# Designing a minibinder for odorant-binding protein 56e

The target is odorant-binding protein 56e from mosquitoes (Culicidae).

Target sequence: MNRLQVALFLTVFVLAHVQADEASDKEQAKEQAKQMLRSMTQKCKEAEGASDDDVEAMIDDVMPESQVQKCFHSCVQQQFGVSDGQKFLQQGFLEIMMMAVGNDEQQQGHAKEVAEECDGVANEDRCQLAVDIMTCVKQGMEKRGMKVDR

Starting binder sequence: GLREIAEEILRRLGIDIPPPFINFPIFSLRLVERAGSEEAERRFRRMMKFMARTMARQYGEEEEEPYEEFFEELYRAFRRLRR

A model of the two together, with the target as the first chain:
Amino acid sequence: MNRLQVALFLTVFVLAHVQADEASDKEQAKEQAKQMLRSMTQKCKEAEGASDDDVEAMIDDVMPESQVQKCFHSCVQQQFGVSDGQKFLQQGFLEIMMMAVGNDEQQQGHAKEVAEECDGVANEDRCQLAVDIMTCVKQGMEKRGMKVDR
Amino acid sequence: GLREIAEEILRRLGIDIPPPFINFPIFSLRLVERAGSEEAERRFRRMMKFMARTMARQYGEEEEEPYEEFFEELYRAFRRLRR
Repeated sequence: MNRLQVALFLTVFVLAHVQADEASDKEQAKEQAKQMLRSMTQKCKEAEGASDDDVEAMIDDVMPESQVQKCFHSCVQQQFGVSDGQKFLQQGFLEIMMMAVGNDEQQQGHAKEVAEECDGVANEDRCQLAVDIMTCVKQGMEKRGMKVDR
Repeated sequence: GLREIAEEILRRLGIDIPPPFINFPIFSLRLVERAGSEEAERRFRRMMKFMARTMARQYGEEEEEPYEEFFEELYRAFRRLRR
């Protein structure tokens, strides 16, 4: 989840990069993407009682461990359309991934395969659901050698 | 400048947007312009639609159209200023 969100915004900036002499723009784009993620998740932070450190851990792709961290991730997944609080939603996941991979047909195919493999991931505990989704997607992407620029 | 134009658009549309949602598109538009490619523009448009949808959900709005119109007007203003 976190890697998908960061990759999504960084992909727009990376694709807008023209040449190697734009290295400072790439770093600036990463910072702008992080500030955007903080803003997009502010309501979830408030609703779930998450700390600033919990938000930064999500941005840094740290797996949630505490109950509050798990619930924060669940709220974010729902806000982005990846989950409805009960199960993984393929369409929302694919919308994010297609922005990240663009016109690369091989990566598009990989994203669809990951979505199909994680179809059916569900949990009555909405907060544990977030972990289940992150675990499934991460494993599916790793099996295919999919890289998301960090 | 473009930030002042963004604020006027927000007033006219009757919506309120936190500064990062204004700053990010402005910065992104300059990078898209430098890339000069249809692919970069398509990805920007997809991103803006995703942002508009997310903002509507976050602020309890039933429709995302005002946020989409904000981004479209900002894009048009940016292009006019570049000329």

All structures and binding effects here are predicted by computation, not measured in experiments.

## Asn23→Ser

What happens when Asn23, in the binder's second helix, shrinks to serine? Predicted affinity stays about the same. Both side chains only graze target Gln32, and the starting design remains the baseline.

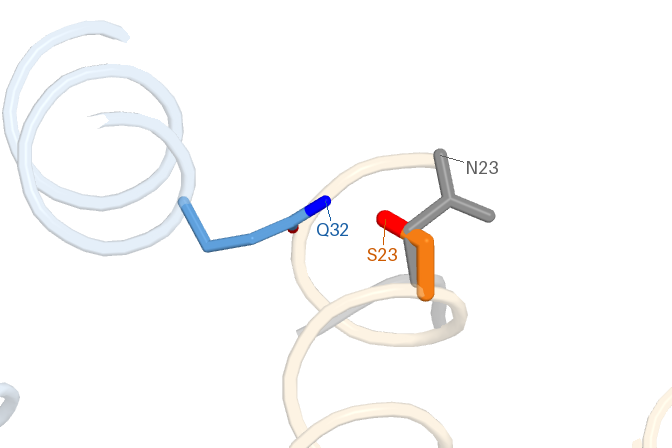
Asn23→Ser beside target Gln32, with the old side chain in gray, the new one in orange and the target in blue. Each close-up shows one of several predicted models, with close polar atoms joined by dashes; the text goes by what most predictions agree on, which may be fewer bonds.

## Thr54→Val

Does it matter if Thr54, in the binder's third helix, trades its hydroxyl for a methyl group? The replacement is predicted to boost binding. Threonine rests against target Met40, Gln79 and Phe80, while valine keeps only the nonpolar partners, Met40 and Phe80. A fully hydrophobic side chain probably suits them better. Val54 joins the baseline.

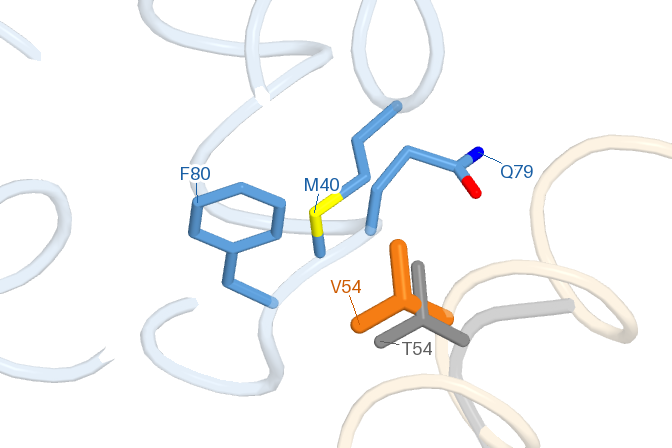
Thr54→Val with target Met40, Gln79 and Phe80.

## Ala40→Gln / Gln58→Tyr / Tyr59→Lys

How do these third-helix replacements fare together? Predicted affinity decreases. Binder Gln40 gains contact with target Gln19, and Tyr58 still lies against target Met40 and Lys43. However, Gln58's hydrogen bonds to target Ser39 and Gln79 give way to a backbone bond to Lys43. Binder Lys59 also gives up tyrosine's packing against Lys43 and brings a like charge near it. No single replacement can be blamed, and none is kept.

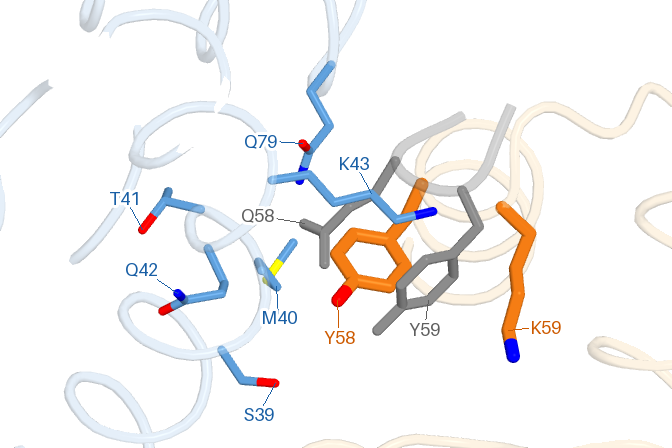
Gln58→Tyr / Tyr59→Lys with target Ser39, Met40, Lys43 and Gln79.

## Ala35→Lys

What does a long, charged side chain do in place of the binder's second-helix Ala35? The calculation favors it. Alanine has no stable partner, whereas lysine lies against target Gln19 and forms a salt bridge with Asp21. Elsewhere, binder Leu31 meets target Ala20, and binder Arg43 hydrogen-bonds to the backbone of target Met99. The added reach toward a target loop may explain the gain. Lys35 is carried forward.

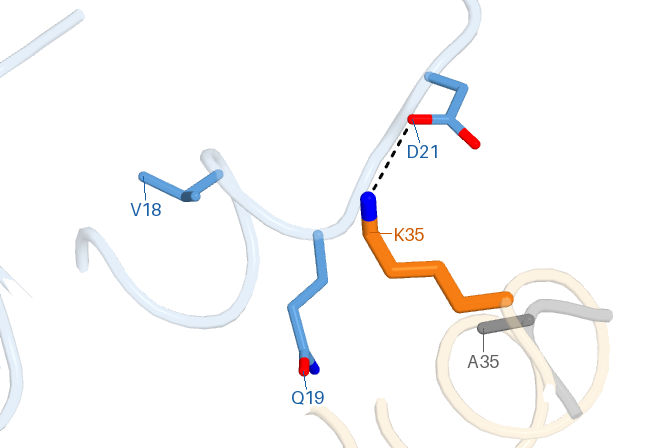
Ala35→Lys with target Val18, Gln19 and Asp21.

## Phe21→Tyr / Asn23→Gln / Lys35→Thr

What follows from changing these second-helix residues at once? The result is a poorer predicted binder. Tyr21 keeps target Met36 and Met40 but loses Ser39, and Gln23 still only brushes target Gln32. Thr35 retains target Gln19 without the salt bridge to Asp21. The added hydroxyl at position 21 or the shorter reach at 35 could contribute, but neither is isolated. The baseline stands.

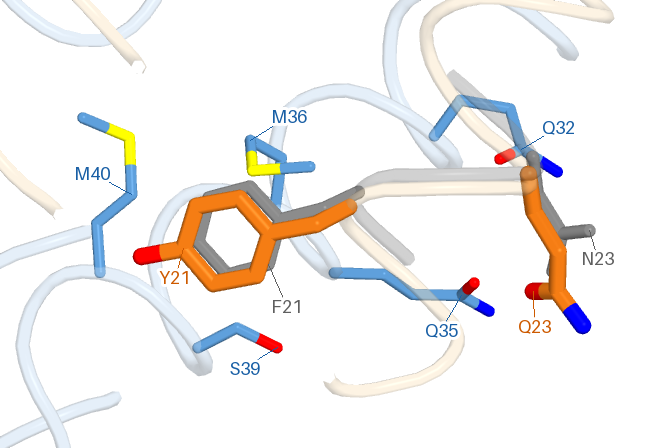
Phe21→Tyr / Asn23→Gln with target Gln32, Met36, Ser39 and Met40.

## Arg34→Lys / Met47→Val / Met51→Val

What if lysine replaces a second-helix arginine while valines replace two third-helix methionines? Predicted affinity increases. Lys34 preserves the salt bridge to target Asp25. Position 47 switches from target Val12 and Leu15 to Phe13 and Met99, while position 51 keeps target Met36 and adds Phe13 and Met40. Binder Arg43 loses its hydrogen bond to Met99. Broader hydrophobic packing is a plausible reason for the gain, though the credit belongs to the set. All three enter the baseline.

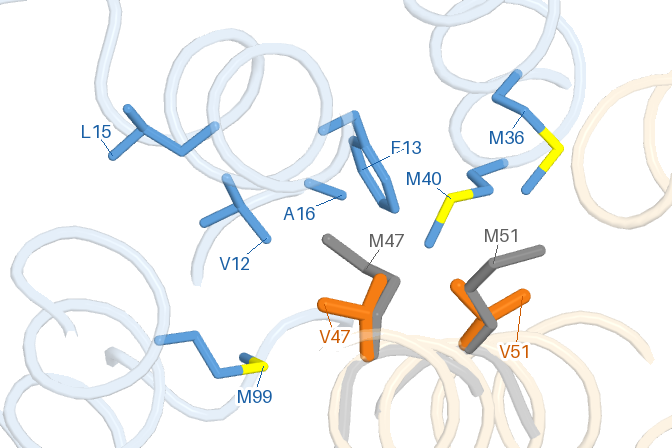
Met47→Val / Met51→Val with target Val12, Phe13, Leu15, Met36, Met40 and Met99.

## Arg46→Lys

How does lysine compare with arginine at binder position 46, in the third helix? Predicted binding is essentially unchanged. Either residue leans on target Met99, presumably through its hydrocarbon stem. Arg46 stays.

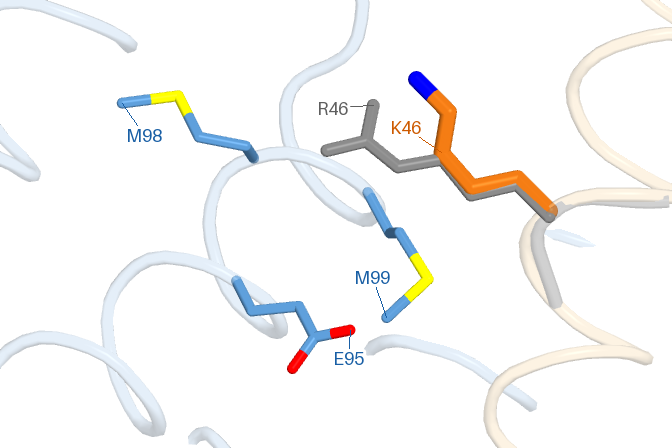
Arg46→Lys with target Glu95, Met98 and Met99.

## Gly1→Ser / Ile5→Val / Gln58→Met

What comes of pairing two replacements near the binder's N-terminus with a third-helix methionine? The calculation shows no clear preference. Positions 1 and 5 have no lasting target contact before or after. Met58 keeps the packing against target Met40 and Lys43 and the backbone bond to Gln79. It loses the hydrogen bond to target Ser39, which therefore looks dispensable. The baseline is unchanged.

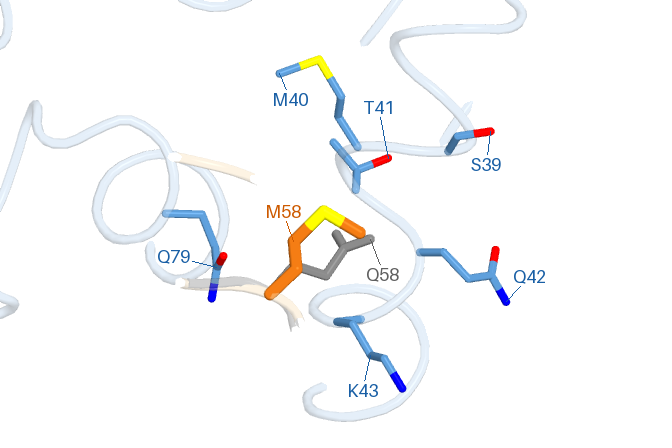
Gln58→Met with target Ser39, Met40, Lys43 and Gln79.

## Phe27→Met

What if a flexible chain replaces the ring of binder Phe27, in the second helix? Predicted affinity holds about level. Methionine keeps target Ala29 and Gln32 but lets go of His17 and Gln28, suggesting that the ring's wider coverage adds little. Phe27 is retained.

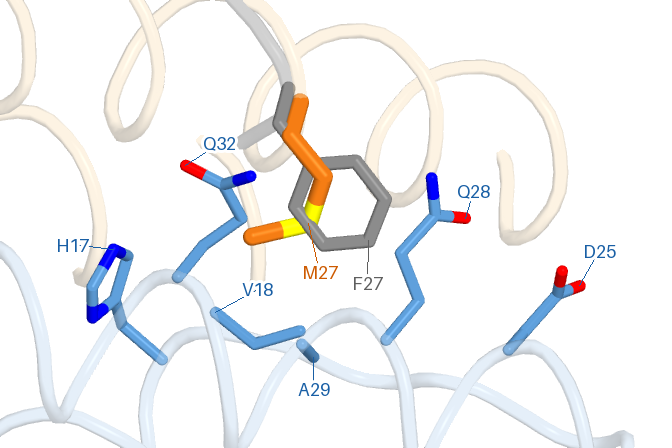
Phe27→Met with target His17, Gln28, Ala29 and Gln32.

## Arg43→Leu

How does the binder respond to a hydrophobic residue at third-helix position 43? Predicted binding hardly moves. Arginine skims the target around Leu15 and Met99, while leucine settles against Leu15, Val18 and Met99. Binder Pro20 and Val51 meanwhile lose target Met36, which may offset the new packing. Leucine is not adopted.

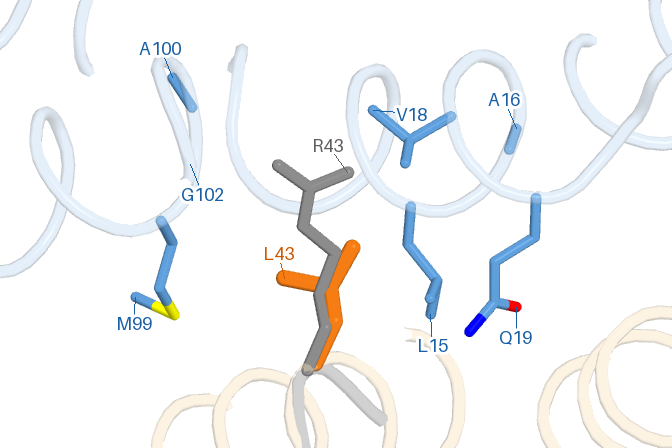
Arg43→Leu with target Leu15, Val18 and Met99.

## Pro20→Tyr

What happens when a large aromatic residue replaces Pro20 in the binder's second helix? This step is predicted to diminish binding. Proline fits against target Gln35, Met36 and Ser39, but tyrosine holds only Ser39. Its binder neighbor Phe21 also loses target Ser39 and Met40. The bulky ring probably disturbs this patch more than new contacts from binder Met55 and Gln58 can repay. Pro20 stays.

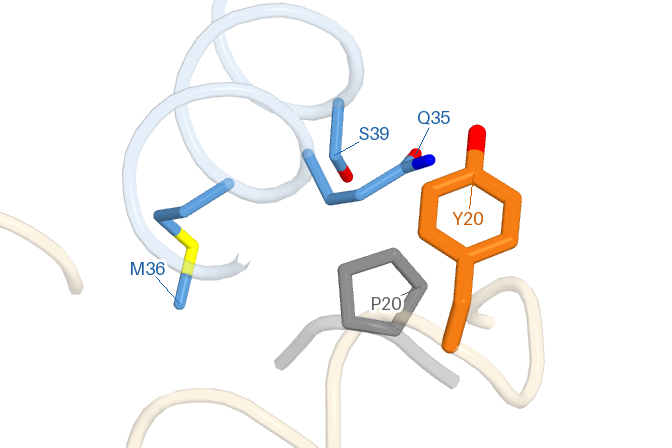
Pro20→Tyr with target Gln35, Met36 and Ser39.

## Tyr59→Phe

Does the hydroxyl of binder Tyr59, in the third helix, matter? Removing it leaves predicted affinity about where it was. Tyrosine's packing against target Lys43 disappears, as does the backbone bond from binder Gln58 to target Gln79, so neither appears essential. The baseline keeps Tyr59.

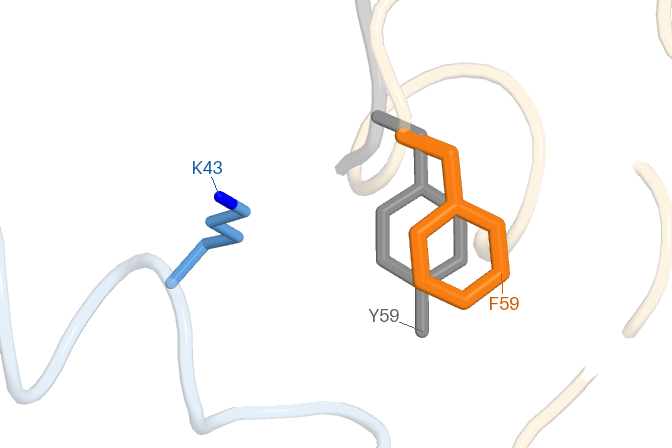
Tyr59→Phe with target Lys43.

## Phe21→Val

How does a small, branched side chain perform at the binder's second-helix position 21? The calculation rates it about equal to the baseline. Phenylalanine lies against target Met36, Ser39 and Met40, whereas valine only grazes Met36 and Ser39. The contacts do not explain why this loss is tolerated. Phe21 remains.

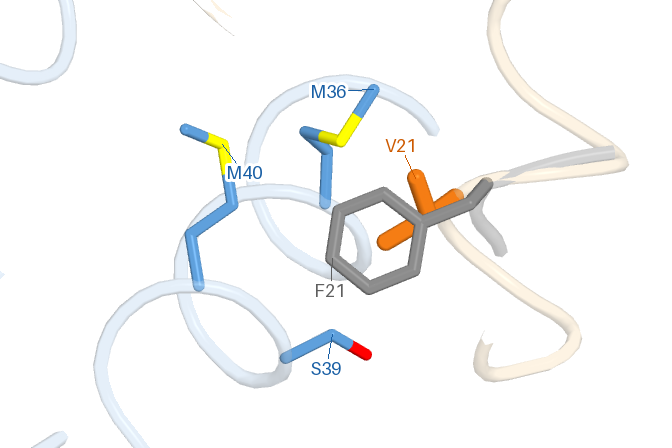
Phe21→Val with target Met36, Ser39 and Met40.

## Lys35→Glu

What does reversing the charge at binder position 35 do? Predicted binding is much the same. Glutamate gives up target Gln19 and the Asp21 salt bridge and rests on Val18 instead. Binder Arg43, Val47 and Phe50 gain target His17, Val14 and Leu10, respectively. Lysine's earlier advantage over alanine may thus reflect length more than charge, or these new contacts may compensate. Lys35 is kept.

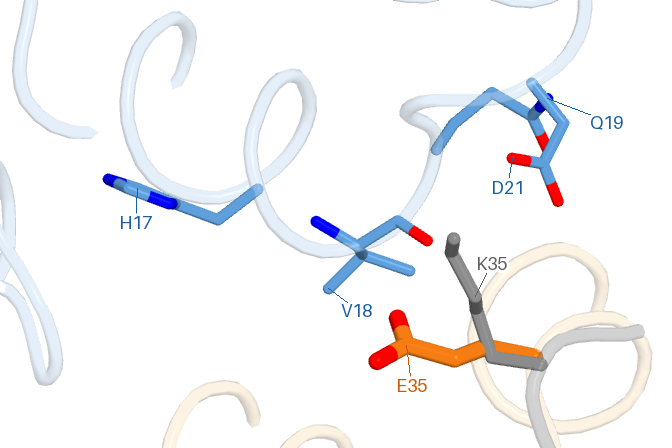
Lys35→Glu with target His17, Val18, Gln19 and Asp21.

## Ser28→Ala

What is the effect of removing the hydroxyl from Ser28 in the binder's second helix? The replacement is neutral in the calculation. A hydrogen bond to target His17 gives way to packing against target Leu15, which binder Phe44 now also meets. The exchange seems roughly even, and Ser28 stays.

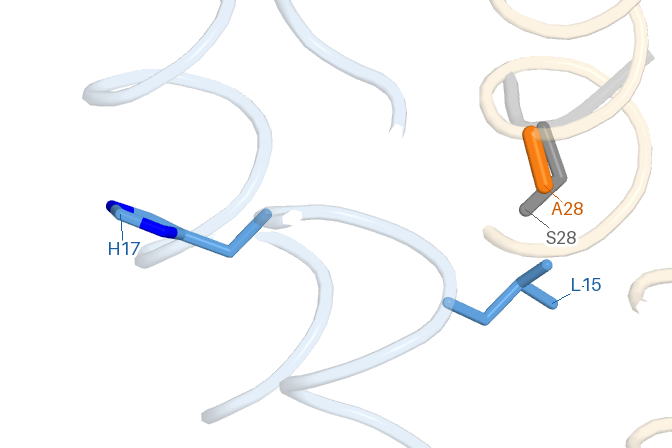
Ser28→Ala with target Leu15 and His17.

## Val47→Met

What if binder position 47 returns to its original methionine? Predicted affinity barely changes. Methionine keeps target Phe13 and loses Met99, while binder Arg43 regains its hydrogen bond to the Met99 backbone. This suggests that the earlier combined gain owes more to Val51, Lys34 or both. Val47 remains in the baseline.

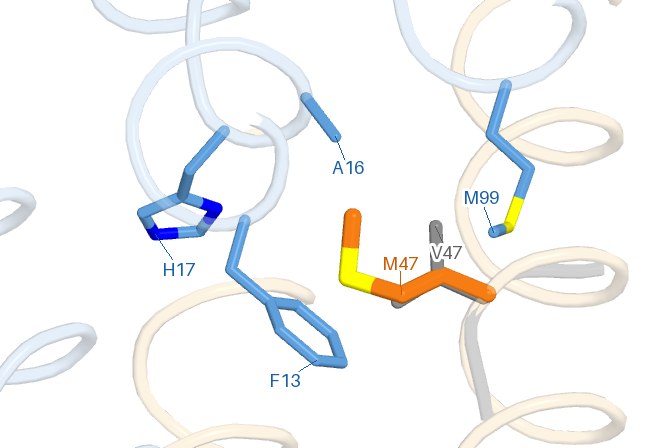
Val47→Met with target Phe13, Ala16, His17 and Met99.

## Phe21→His / Ser28→Leu / Lys35→His

How do these replacements along the binder's second helix work together? They are strongly disfavored by the calculation. His21 only brushes target Gln35, Met36 and Ser39, and no longer reaches Met40. Leu28 loses the hydrogen bond to target His17, and His35 loses target Gln19 and Asp21. The binder shifts position, making new contacts through its third helix. Other steps tolerate lost contacts at each of these positions singly, so loosening them together may be the cause, though a poor fit of any one new residue is also possible. None is kept.

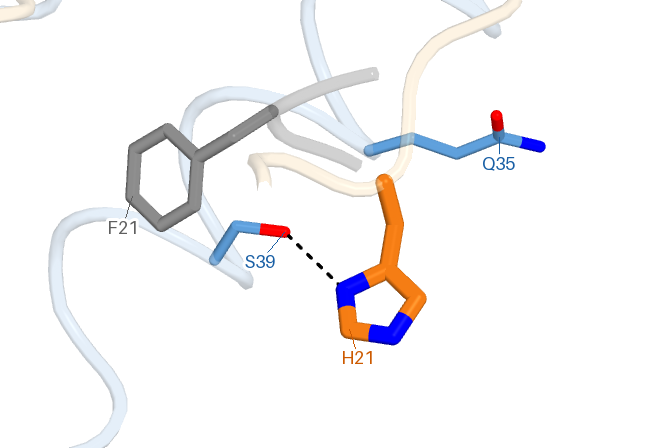
Phe21→His with target Gln35 and Ser39, the old binder superimposed on the new pose.

## Arg30→Lys

Does a shorter basic side chain at the binder's second-helix position 30 make a difference? Predicted binding is about the same. Arginine only skims target Gln28, and lysine has no stable partner, so there seems little to lose. Arg30 stays.

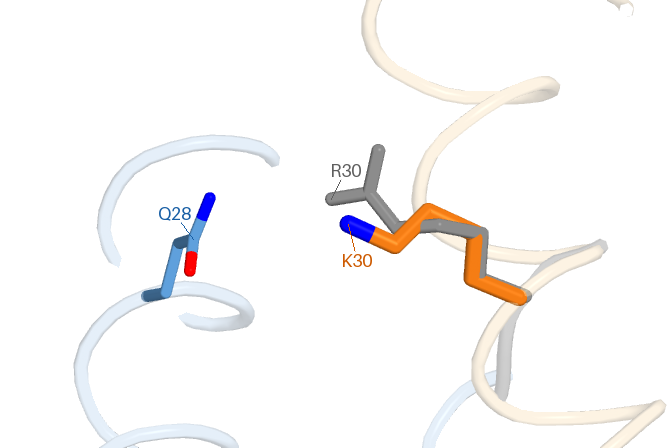
Arg30→Lys with target Gln28.

## Arg30→His

What about histidine at the same position? The calculation neither favors nor disfavors it. The glancing contact with target Gln28 disappears, and a new hydrogen bond from the backbone of binder Ala40 to target Gln19 brings no evident net benefit. The baseline is unchanged.

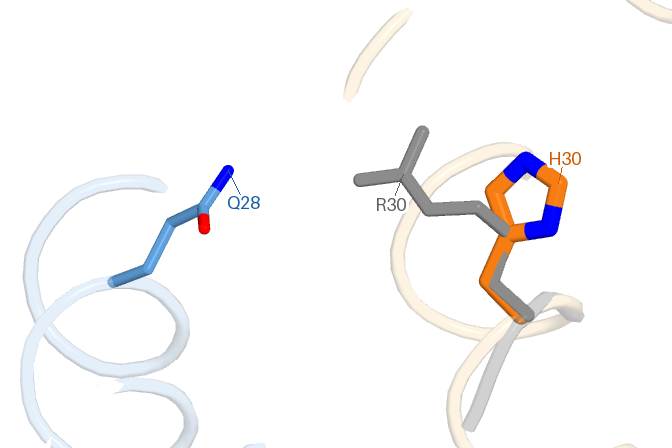
Arg30→His with target Gln28.

## Arg34→Lys / Ala35→Lys / Met47→Val / Met51→Val / Thr54→Val

The best design overall carries these five replacements. It is a far better predicted binder than the starting design, and its interface is modelled with confidence.

Final binder sequence: GLREIAEEILRRLGIDIPPPFINFPIFSLRLVEKKGSEEAERRFRRVMKFVARVMARQYGEEEEEPYEEFFEELYRAFRRLRR

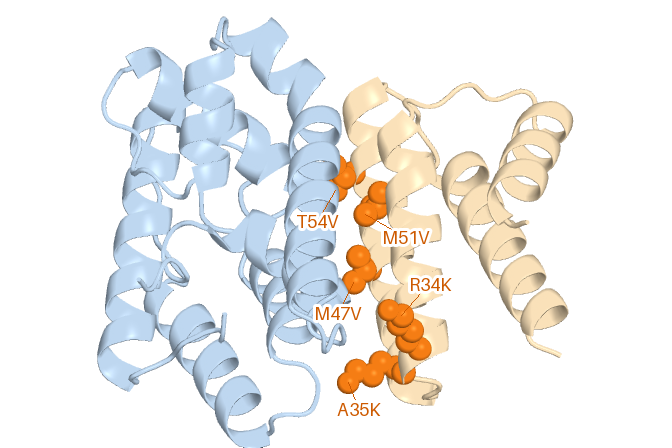
The final complex, with the target in pale blue, the binder in pale orange and the side chains that differ from the start as orange spheres.

The predictions favor a binder whose second and third helices cover the hydrophobic surface formed by target Phe13, Met36, Met40, Phe80, Ile96 and Met99. Binder Pro20, Phe21, Phe24, Val47, Phe50, Val51 and Val54 supply most of this packing, although Phe24 and Phe50 are never varied. The clearest preferences are for nonpolar valine over threonine at position 54 and compact proline over tyrosine at 20. Valine at 51 belongs to a favored combination, and either valine or methionine serves at 47. Smaller hydrophobic residues are tolerated at 21 and 27.

Around this core, the predictions favor a long, charged side chain at binder position 35, where lysine and glutamate perform alike. A basic residue at 34 pairs with target Asp25, while the unvaried binder Arg53 and Arg57 engage target Glu95 and Gln79. Binder positions 23, 30, 43 and 46 are indifferent to the single replacements tried.

The calculations argue against a bulky ring at binder position 20 and, most strongly, against giving up the contacts at 21, 28 and 35 together. Polar rings at 21, threonine or histidine at 35, and Tyr58 paired with Lys59 also call for caution, though each is seen only within a larger disfavored combination.